The binder covers a patch of the DHHA1 domain-containing protein from Priestia endophytica where glycine-rich strands lie beside a helix, presenting exposed backbone among lysine, arginine, glutamine and leucine side chains.

The target sequence: MIVELTGLLNRPEGELSESVKRLLENVKKLDKELLESNEKILQYEANELLAKSVIKNDTVKIIESFSDRPIQELLKLAKMIADREKRALIFLLSENDNRFQLVCGRGETNKMDMRTLMQESLSLIDGKGGGNKTLAQGGGTASLTKEEFIRNVTNIIAKQIKSKEYTTLD

The starting minibinder, 79 residues long: SSSLSSGGMTEQELYDYAFEIDIEFFEGDEEEAIEKAEELFEVMVENLTREEAIEFFENFMPPEFYELFEEYLELFDEN

Folding the sequences together gives this model.
């Protein structure tokens, strides 16, 4: 093992401990820089999604699909959008290794219950998830195509917006 | 999936708790997220099979908690 380490690090045996400590420090520094860069990328992405969105029925609807995005990134993105646009209704989907990862969220003035929206959406794929009234997550086997899933979710959202319109008009 | 509802935590409450852990972790409150994760893993040992717990972790928990989760996996094997 020590002979392998001197070869891998291209260092004499007496410098191995210092070389490993330096390498670990560099890994930590790079991880921090990567995290900061990823946060900036997500901020730009949130702004781009908002810039291309339109307002209909006092709602800014953002429905987007991705591939191979971890659910934690989708949560961050949804929260960034909701913080910037109080009228937002957000639904994000990522297909990862034959599974769907889902996030839905809303801005402060949108009154839709995100837990309910997620539960209805998960029924399409027999999925599982949790959340609260403003933000929810879920996932399951990709038993539908992305296109079929999004079409059905769009219909669910339209039905829930129609229900709110009746309540508001009365 | 036939999860247990034991009067302390339903299957839905497990998913809601995992959501809270993900939120706290991404907001940088790592110590609080770890404490909640340990509580959740204890409930999983009591109420899920080993295979169910692995599937739950893979789908809903931050991957950074895997080493902590591994400590609890040994408790399933003893039963």

All structures and binding effects here are predicted by a model, and none is an experimental result.

Problem: Binder Asp22, in helix 1, hydrogen-bonds to target Gln72 and Gln137. What happens if we change aspartate 22 to asparagine?

Solution: The modelled interaction gets stronger, making this the best design so far. Asn22 bonds to Gln72 through both side chain and backbone and rests against target Leu75. A neutral amide probably suits that leucine better than a charge does.

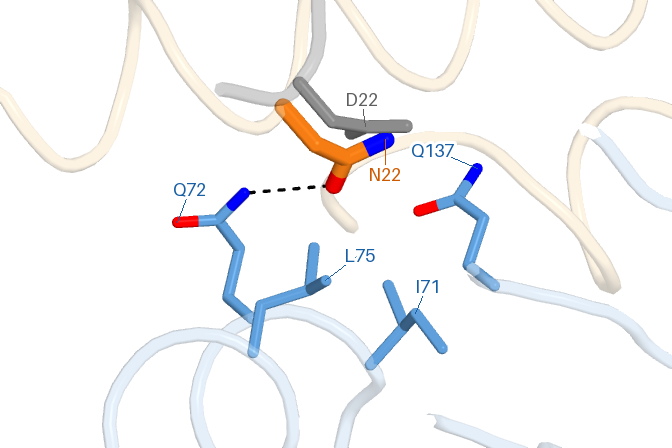
Aspartate 22 to asparagine near target Gln72, Leu75 and Gln137, with the old side chain gray, the new orange and target residues blue. Only one of the repeated predictions is pictured each time, with dashes for its possible hydrogen bonds; the text follows the consensus of the predictions, so the two can differ.

Problem: Binder Ala18 grazes target Gln137, while Phe19 lies against Leu75, Gly130 to Asn132, and Leu135 to Gln137. What about alanine 18 to phenylalanine with phenylalanine 19 to leucine?

Solution: The mutant is predicted to bind far worse and cannot be placed reliably. Relocating the ring may both crowd the interface and leave a gap.

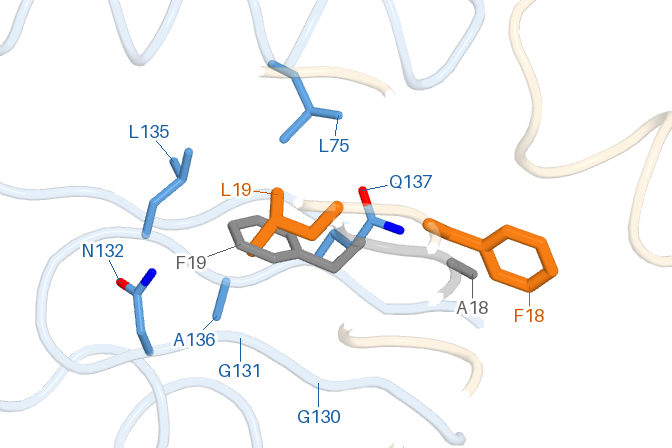
Alanine 18 to phenylalanine and phenylalanine 19 to leucine, near target Leu135 and Gln137.

Problem: How does phenylalanine 19 to leucine fare alone on that patch?

Solution: It comes out behind in the prediction, though by less than the pair. Leu19 misses target Gly130, Asn132 and Ala136, suggesting that a branched chain covers flat strands less well than a ring.

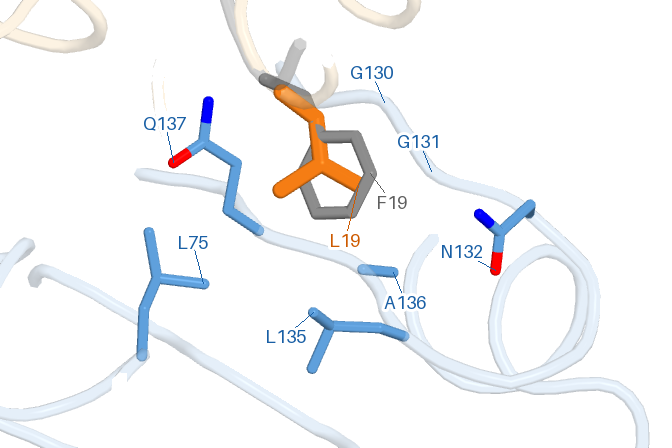
Phenylalanine 19 to leucine, near target Gly130, Asn132 and Ala136.

Problem: Binder Ile23 only brushes target Leu75 and Leu135. What does isoleucine 23 to asparagine do?

Solution: The mutation is predicted to be deleterious. Asn23 hydrogen-bonds to target Lys79, which perhaps fails to repay the loss of nonpolar cover beside the leucines.

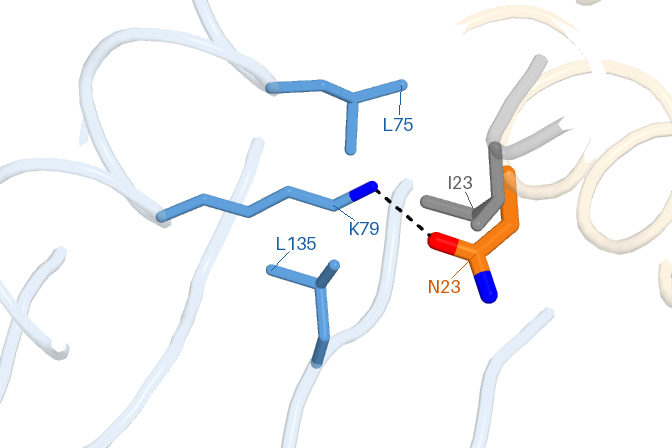
Isoleucine 23 to asparagine, near target Leu75, Lys79 and Leu135.

Problem: Binder Tyr15 rests on target Lys128 and Gly129. What follows from tyrosine 15 to glutamate?

Solution: The modelled interaction gets much weaker, and no dependable arrangement emerges. A charge that could attract the lysine apparently cannot replace the ring's packing.

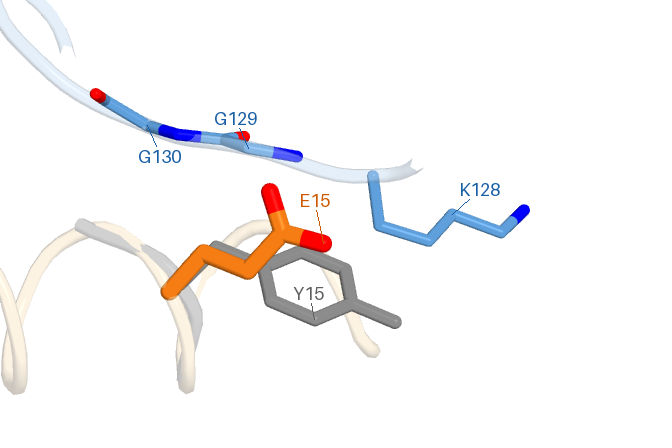
Tyrosine 15 to glutamate, laid onto the earlier design's pose beside target Lys128 and Gly129.

Problem: Binder Asp16 hydrogen-bonds to the backbone of target Gly131, and Glu55, in helix 3, forms a salt bridge with target Arg99. What about aspartate 16 to glutamate with glutamate 55 to arginine?

Solution: This pair is predicted to bind worse. Glu16 keeps the bond, while Arg55 finds no lasting partner. Repulsion from Arg99 is plausible, but neither mutation is tested alone.

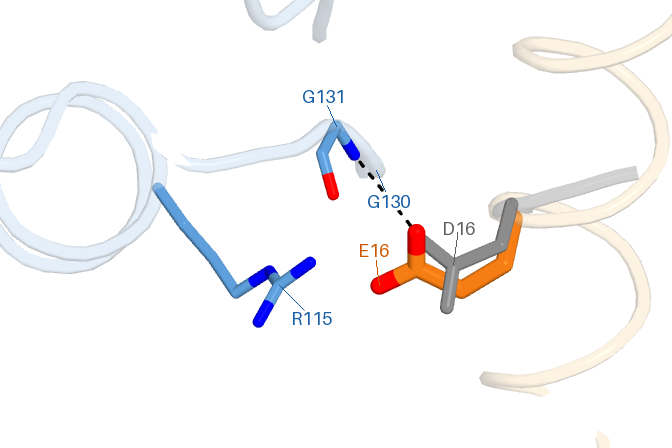
Aspartate 16 to glutamate, near target Arg115, Gly130 and Gly131.

Problem: Binder Phe26 leans on Leu75, Lys76 and Lys79 of the target helix, and Glu27 just reaches Lys79. How do phenylalanine 26 to lysine and glutamate 27 to leucine fare?

Solution: The mutant comes out behind in the prediction. Lys26 shifts to target Gln72, and Leu27 meets the target lysines. Trading a ring for a positive charge near those lysines may be the cost.

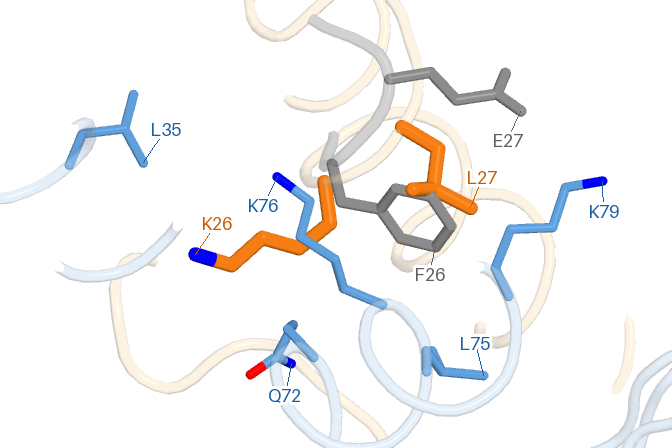
Phenylalanine 26 to lysine and glutamate 27 to leucine, near target Gln72, Lys76 and Lys79.

Problem: Binder Tyr15 and Phe19 together cover the target's glycine-rich stretch. What if tyrosine 15 to glutamate accompanies phenylalanine 19 to leucine?

Solution: The combination is predicted to be strongly deleterious. No trustworthy placement appears, consistent with each mutation's separate penalty.

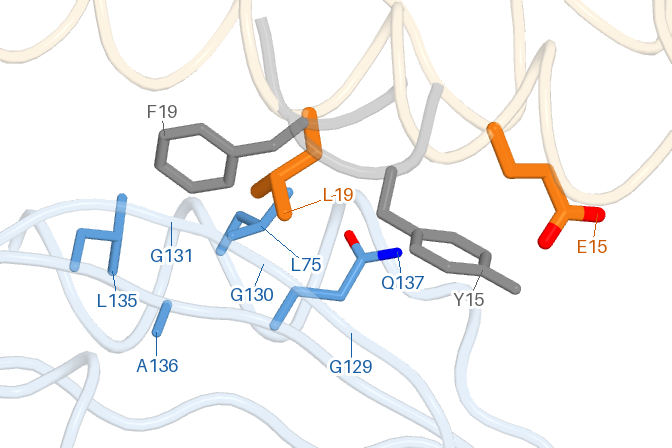
Tyrosine 15 to glutamate and phenylalanine 19 to leucine, near target Gly129 to Gly131.

Problem: Binder Asn22 engages target Gln72 and Leu75, while Glu27 skims Lys79. What comes of asparagine 22 to aspartate with glutamate 27 to phenylalanine?

Solution: The modelled interaction gets far weaker. Asp22 bonds to target Gln137 instead, and Phe27 lies on Lys76 and Lys79 as binder Phe26 loses Lys79. Undoing the earlier gain probably contributes, and the rings may compete.

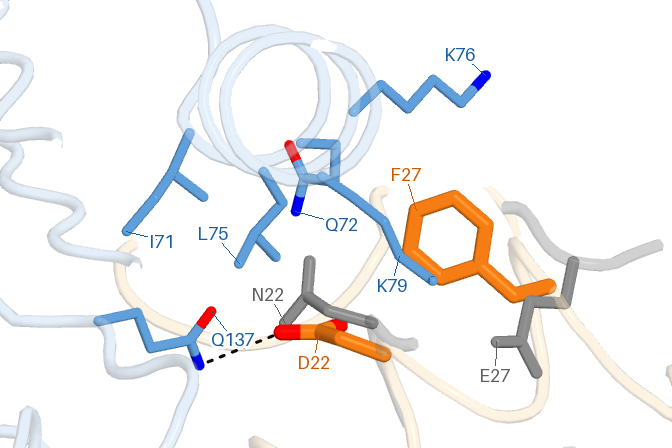
Asparagine 22 to aspartate and glutamate 27 to phenylalanine, near target Gln72, Lys79 and Gln137.

Problem: Binder Phe19 spans the target strands and reaches Leu75. What does phenylalanine 19 to glutamine do?

Solution: It comes out far behind in the prediction. Gln19 bonds to the backbone of target Leu135 but packs against only Gly131 and Gln137, apparently a poor exchange for broad nonpolar contact.

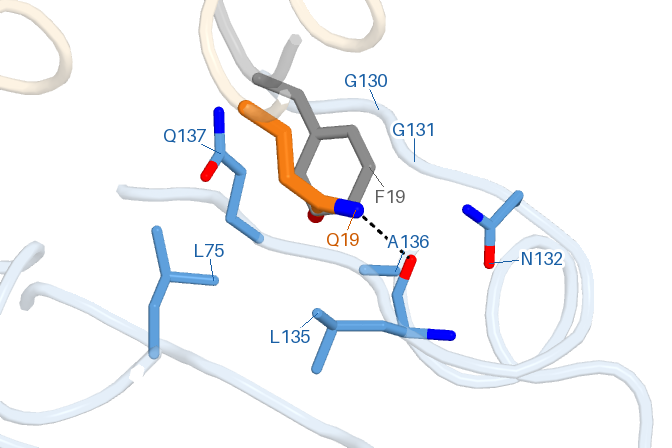
Phenylalanine 19 to glutamine, near target Gly131, Leu135 and Gln137.

Problem: Binder Tyr15 covers target Lys128 and Gly129, with Phe19 continuing from Gly130. What about tyrosine 15 to aspartate with phenylalanine 19 to leucine?

Solution: This mutant is predicted to bind much worse, and its position on the target is uncertain. Aspartate seems no more able than glutamate to stand in for a ring.

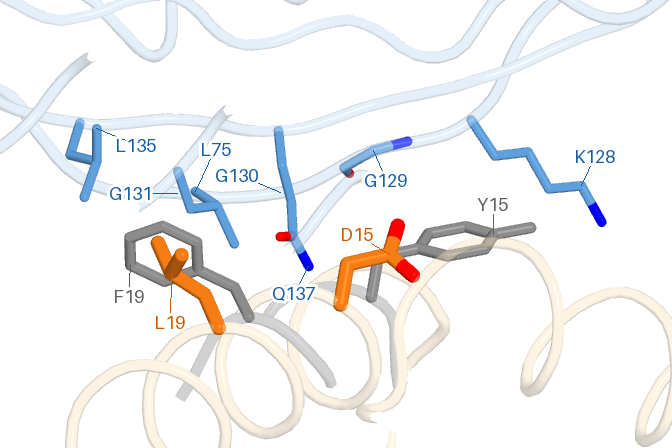
Tyrosine 15 to aspartate and phenylalanine 19 to leucine, near target Lys128 to Gly131.

Problem: Binder Asp16 bonds to target Gly131, while Glu58 pairs with target Arg99 and bonds through its backbone to Gln101. How do aspartate 16 to alanine and glutamate 58 to threonine fare?

Solution: Together they are predicted to be highly deleterious. Thr58 keeps only the backbone bond, Ala16 makes no stable contact, and binder Gln12 loses its bond to target Gly129. Loosening the hold on the strand may matter, as may the missing salt bridge.

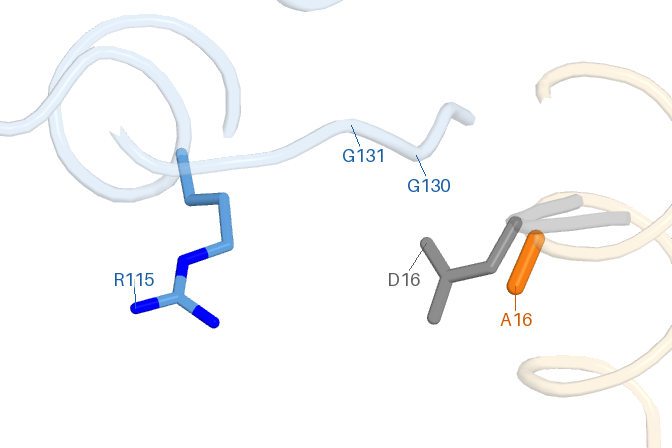
Aspartate 16 to alanine, near target Arg115, Gly130 and Gly131.

Problem: Binder Phe19 sits on the strands, and Phe25 on target Gln72. What follows from phenylalanine 19 to tyrosine with phenylalanine 25 to glutamine?

Solution: The modelled interaction gets weaker. Tyr19 hydrogen-bonds to target Asn132 and the Leu135 backbone, and Gln25 to Gln72. Polar groups must shed water to make such bonds, which may cancel the benefit.

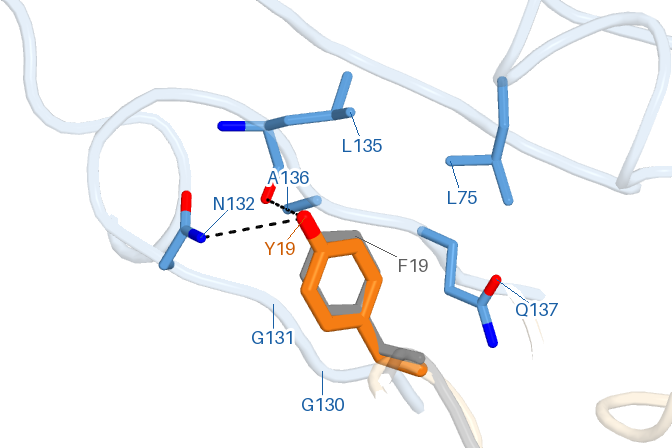
Phenylalanine 19 to tyrosine, near target Asn132 and Leu135.

Problem: Binder Phe19 counts target Leu75 and Ala136 among its partners. What does phenylalanine 19 to tyrosine do alone?

Solution: It too is predicted to bind worse. Tyr19 makes the same hydrogen bonds but loses Leu75 and Ala136, so the hydroxyl may shift the ring from its seat.

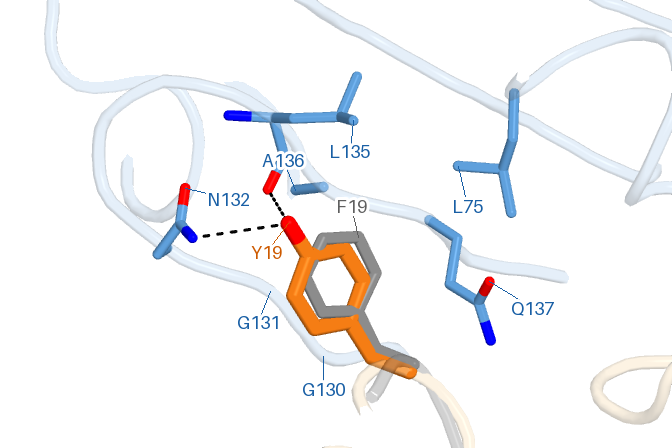
Phenylalanine 19 to tyrosine, near target Leu75, Asn132 and Ala136.

Problem: Binder Glu58 forms a salt bridge and Asn59 a hydrogen bond with target Arg99, and both bond through their backbones to Gln101. What about glutamate 58 to aspartate with asparagine 59 to aspartate?

Solution: The pair comes out ahead in the prediction and joins Asn22 in the best design so far. Asp59 takes over the salt bridge, while Asp58 only grazes Gln101. The charge may be better placed, though neither mutation can be credited alone.

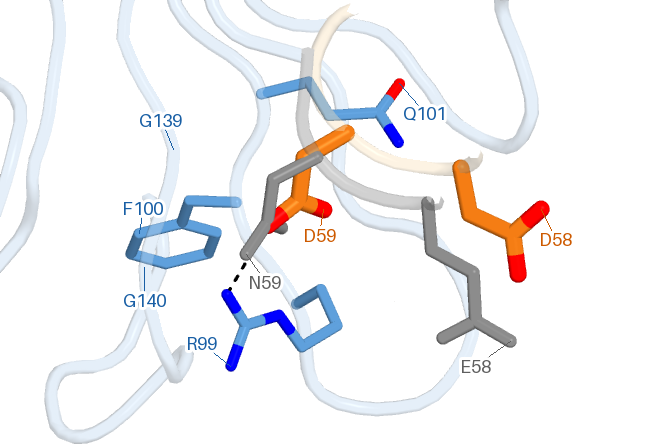
Glutamate 58 to aspartate and asparagine 59 to aspartate, near target Arg99 and Gln101.

Problem: Binder Asp59 now pairs with target Arg99, and Phe60 lies against target Lys128 and Gln137 to Gly139. How do aspartate 59 to asparagine and phenylalanine 60 to methionine fare?

Solution: The combination is predicted to be beneficial, and both mutations are kept. Asn59 hydrogen-bonds to Arg99 and the backbone of target Gly140, and Met60 meets Gly129 and Gln137, although binder Glu55 loses its salt bridge. Flexible methionine may let this region settle more snugly, but its share is not isolated.

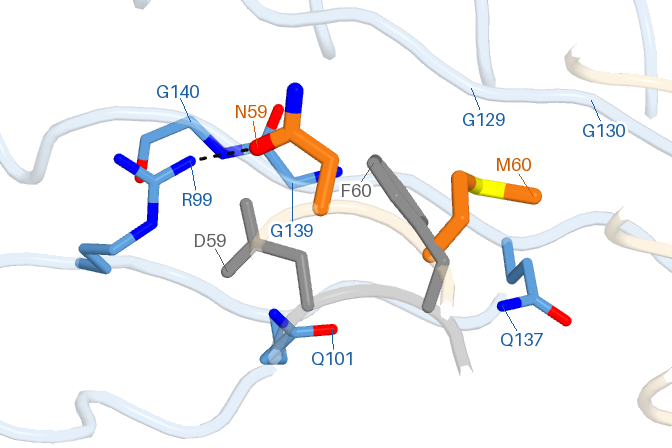
Aspartate 59 to asparagine and phenylalanine 60 to methionine, near target Arg99, Gln137 and Gly140.

Problem: Binder Glu11 forms a salt bridge with target Lys128. What does glutamate 11 to lysine do?

Solution: The modelled interaction gets weaker, so Glu11 stays. Lys11 holds no steady contact, probably because like charges repel.

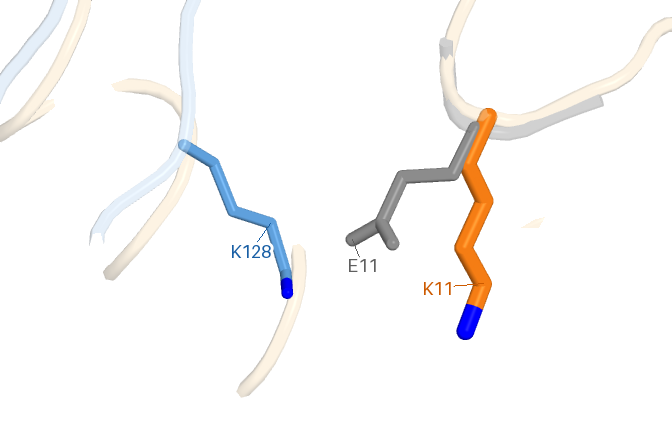
Glutamate 11 to lysine, near target Lys128.

The best design overall carries aspartate 22 to asparagine, glutamate 58 to aspartate and phenylalanine 60 to methionine. It is predicted to bind far better than the start, with a confidently modelled interface.

Its sequence: SSSLSSGGMTEQELYDYAFEINIEFFEGDEEEAIEKAEELFEVMVENLTREEAIEFFDNMMPPEFYELFEEYLELFDEN

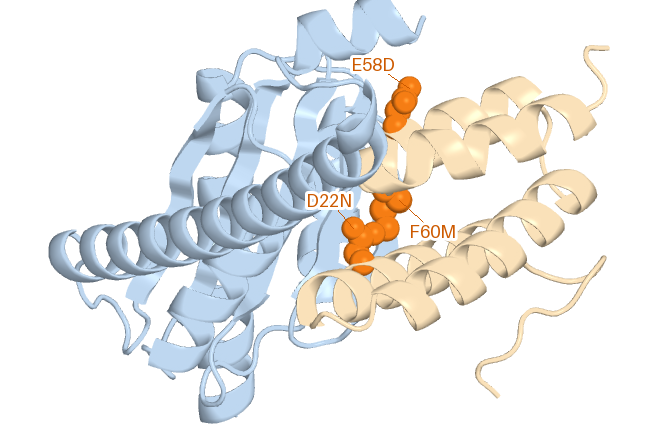
The final complex, with the target pale blue, the binder pale orange and side chains that differ from the start as orange spheres.

Against this target, the predictions favor a binder helix that lays Tyr15 and Phe19 across the glycine-rich strands, with Gln12 and Asp16 bonding to their backbone and acidic Glu11 facing target Lys128. Toward the target helix, they favor neutral Asn22, nonpolar Ile23 and probably aromatic Phe26. In binder helix 3, they favor Asp58, Asn59 and Met60 as a set, around target Arg99 and Gln137.

They disfavor acids at binder position 15, leucine, glutamine or even tyrosine at 19, and positive charges facing the target's lysines and arginine. They also warn against giving up nonpolar packing merely to gain a hydrogen bond.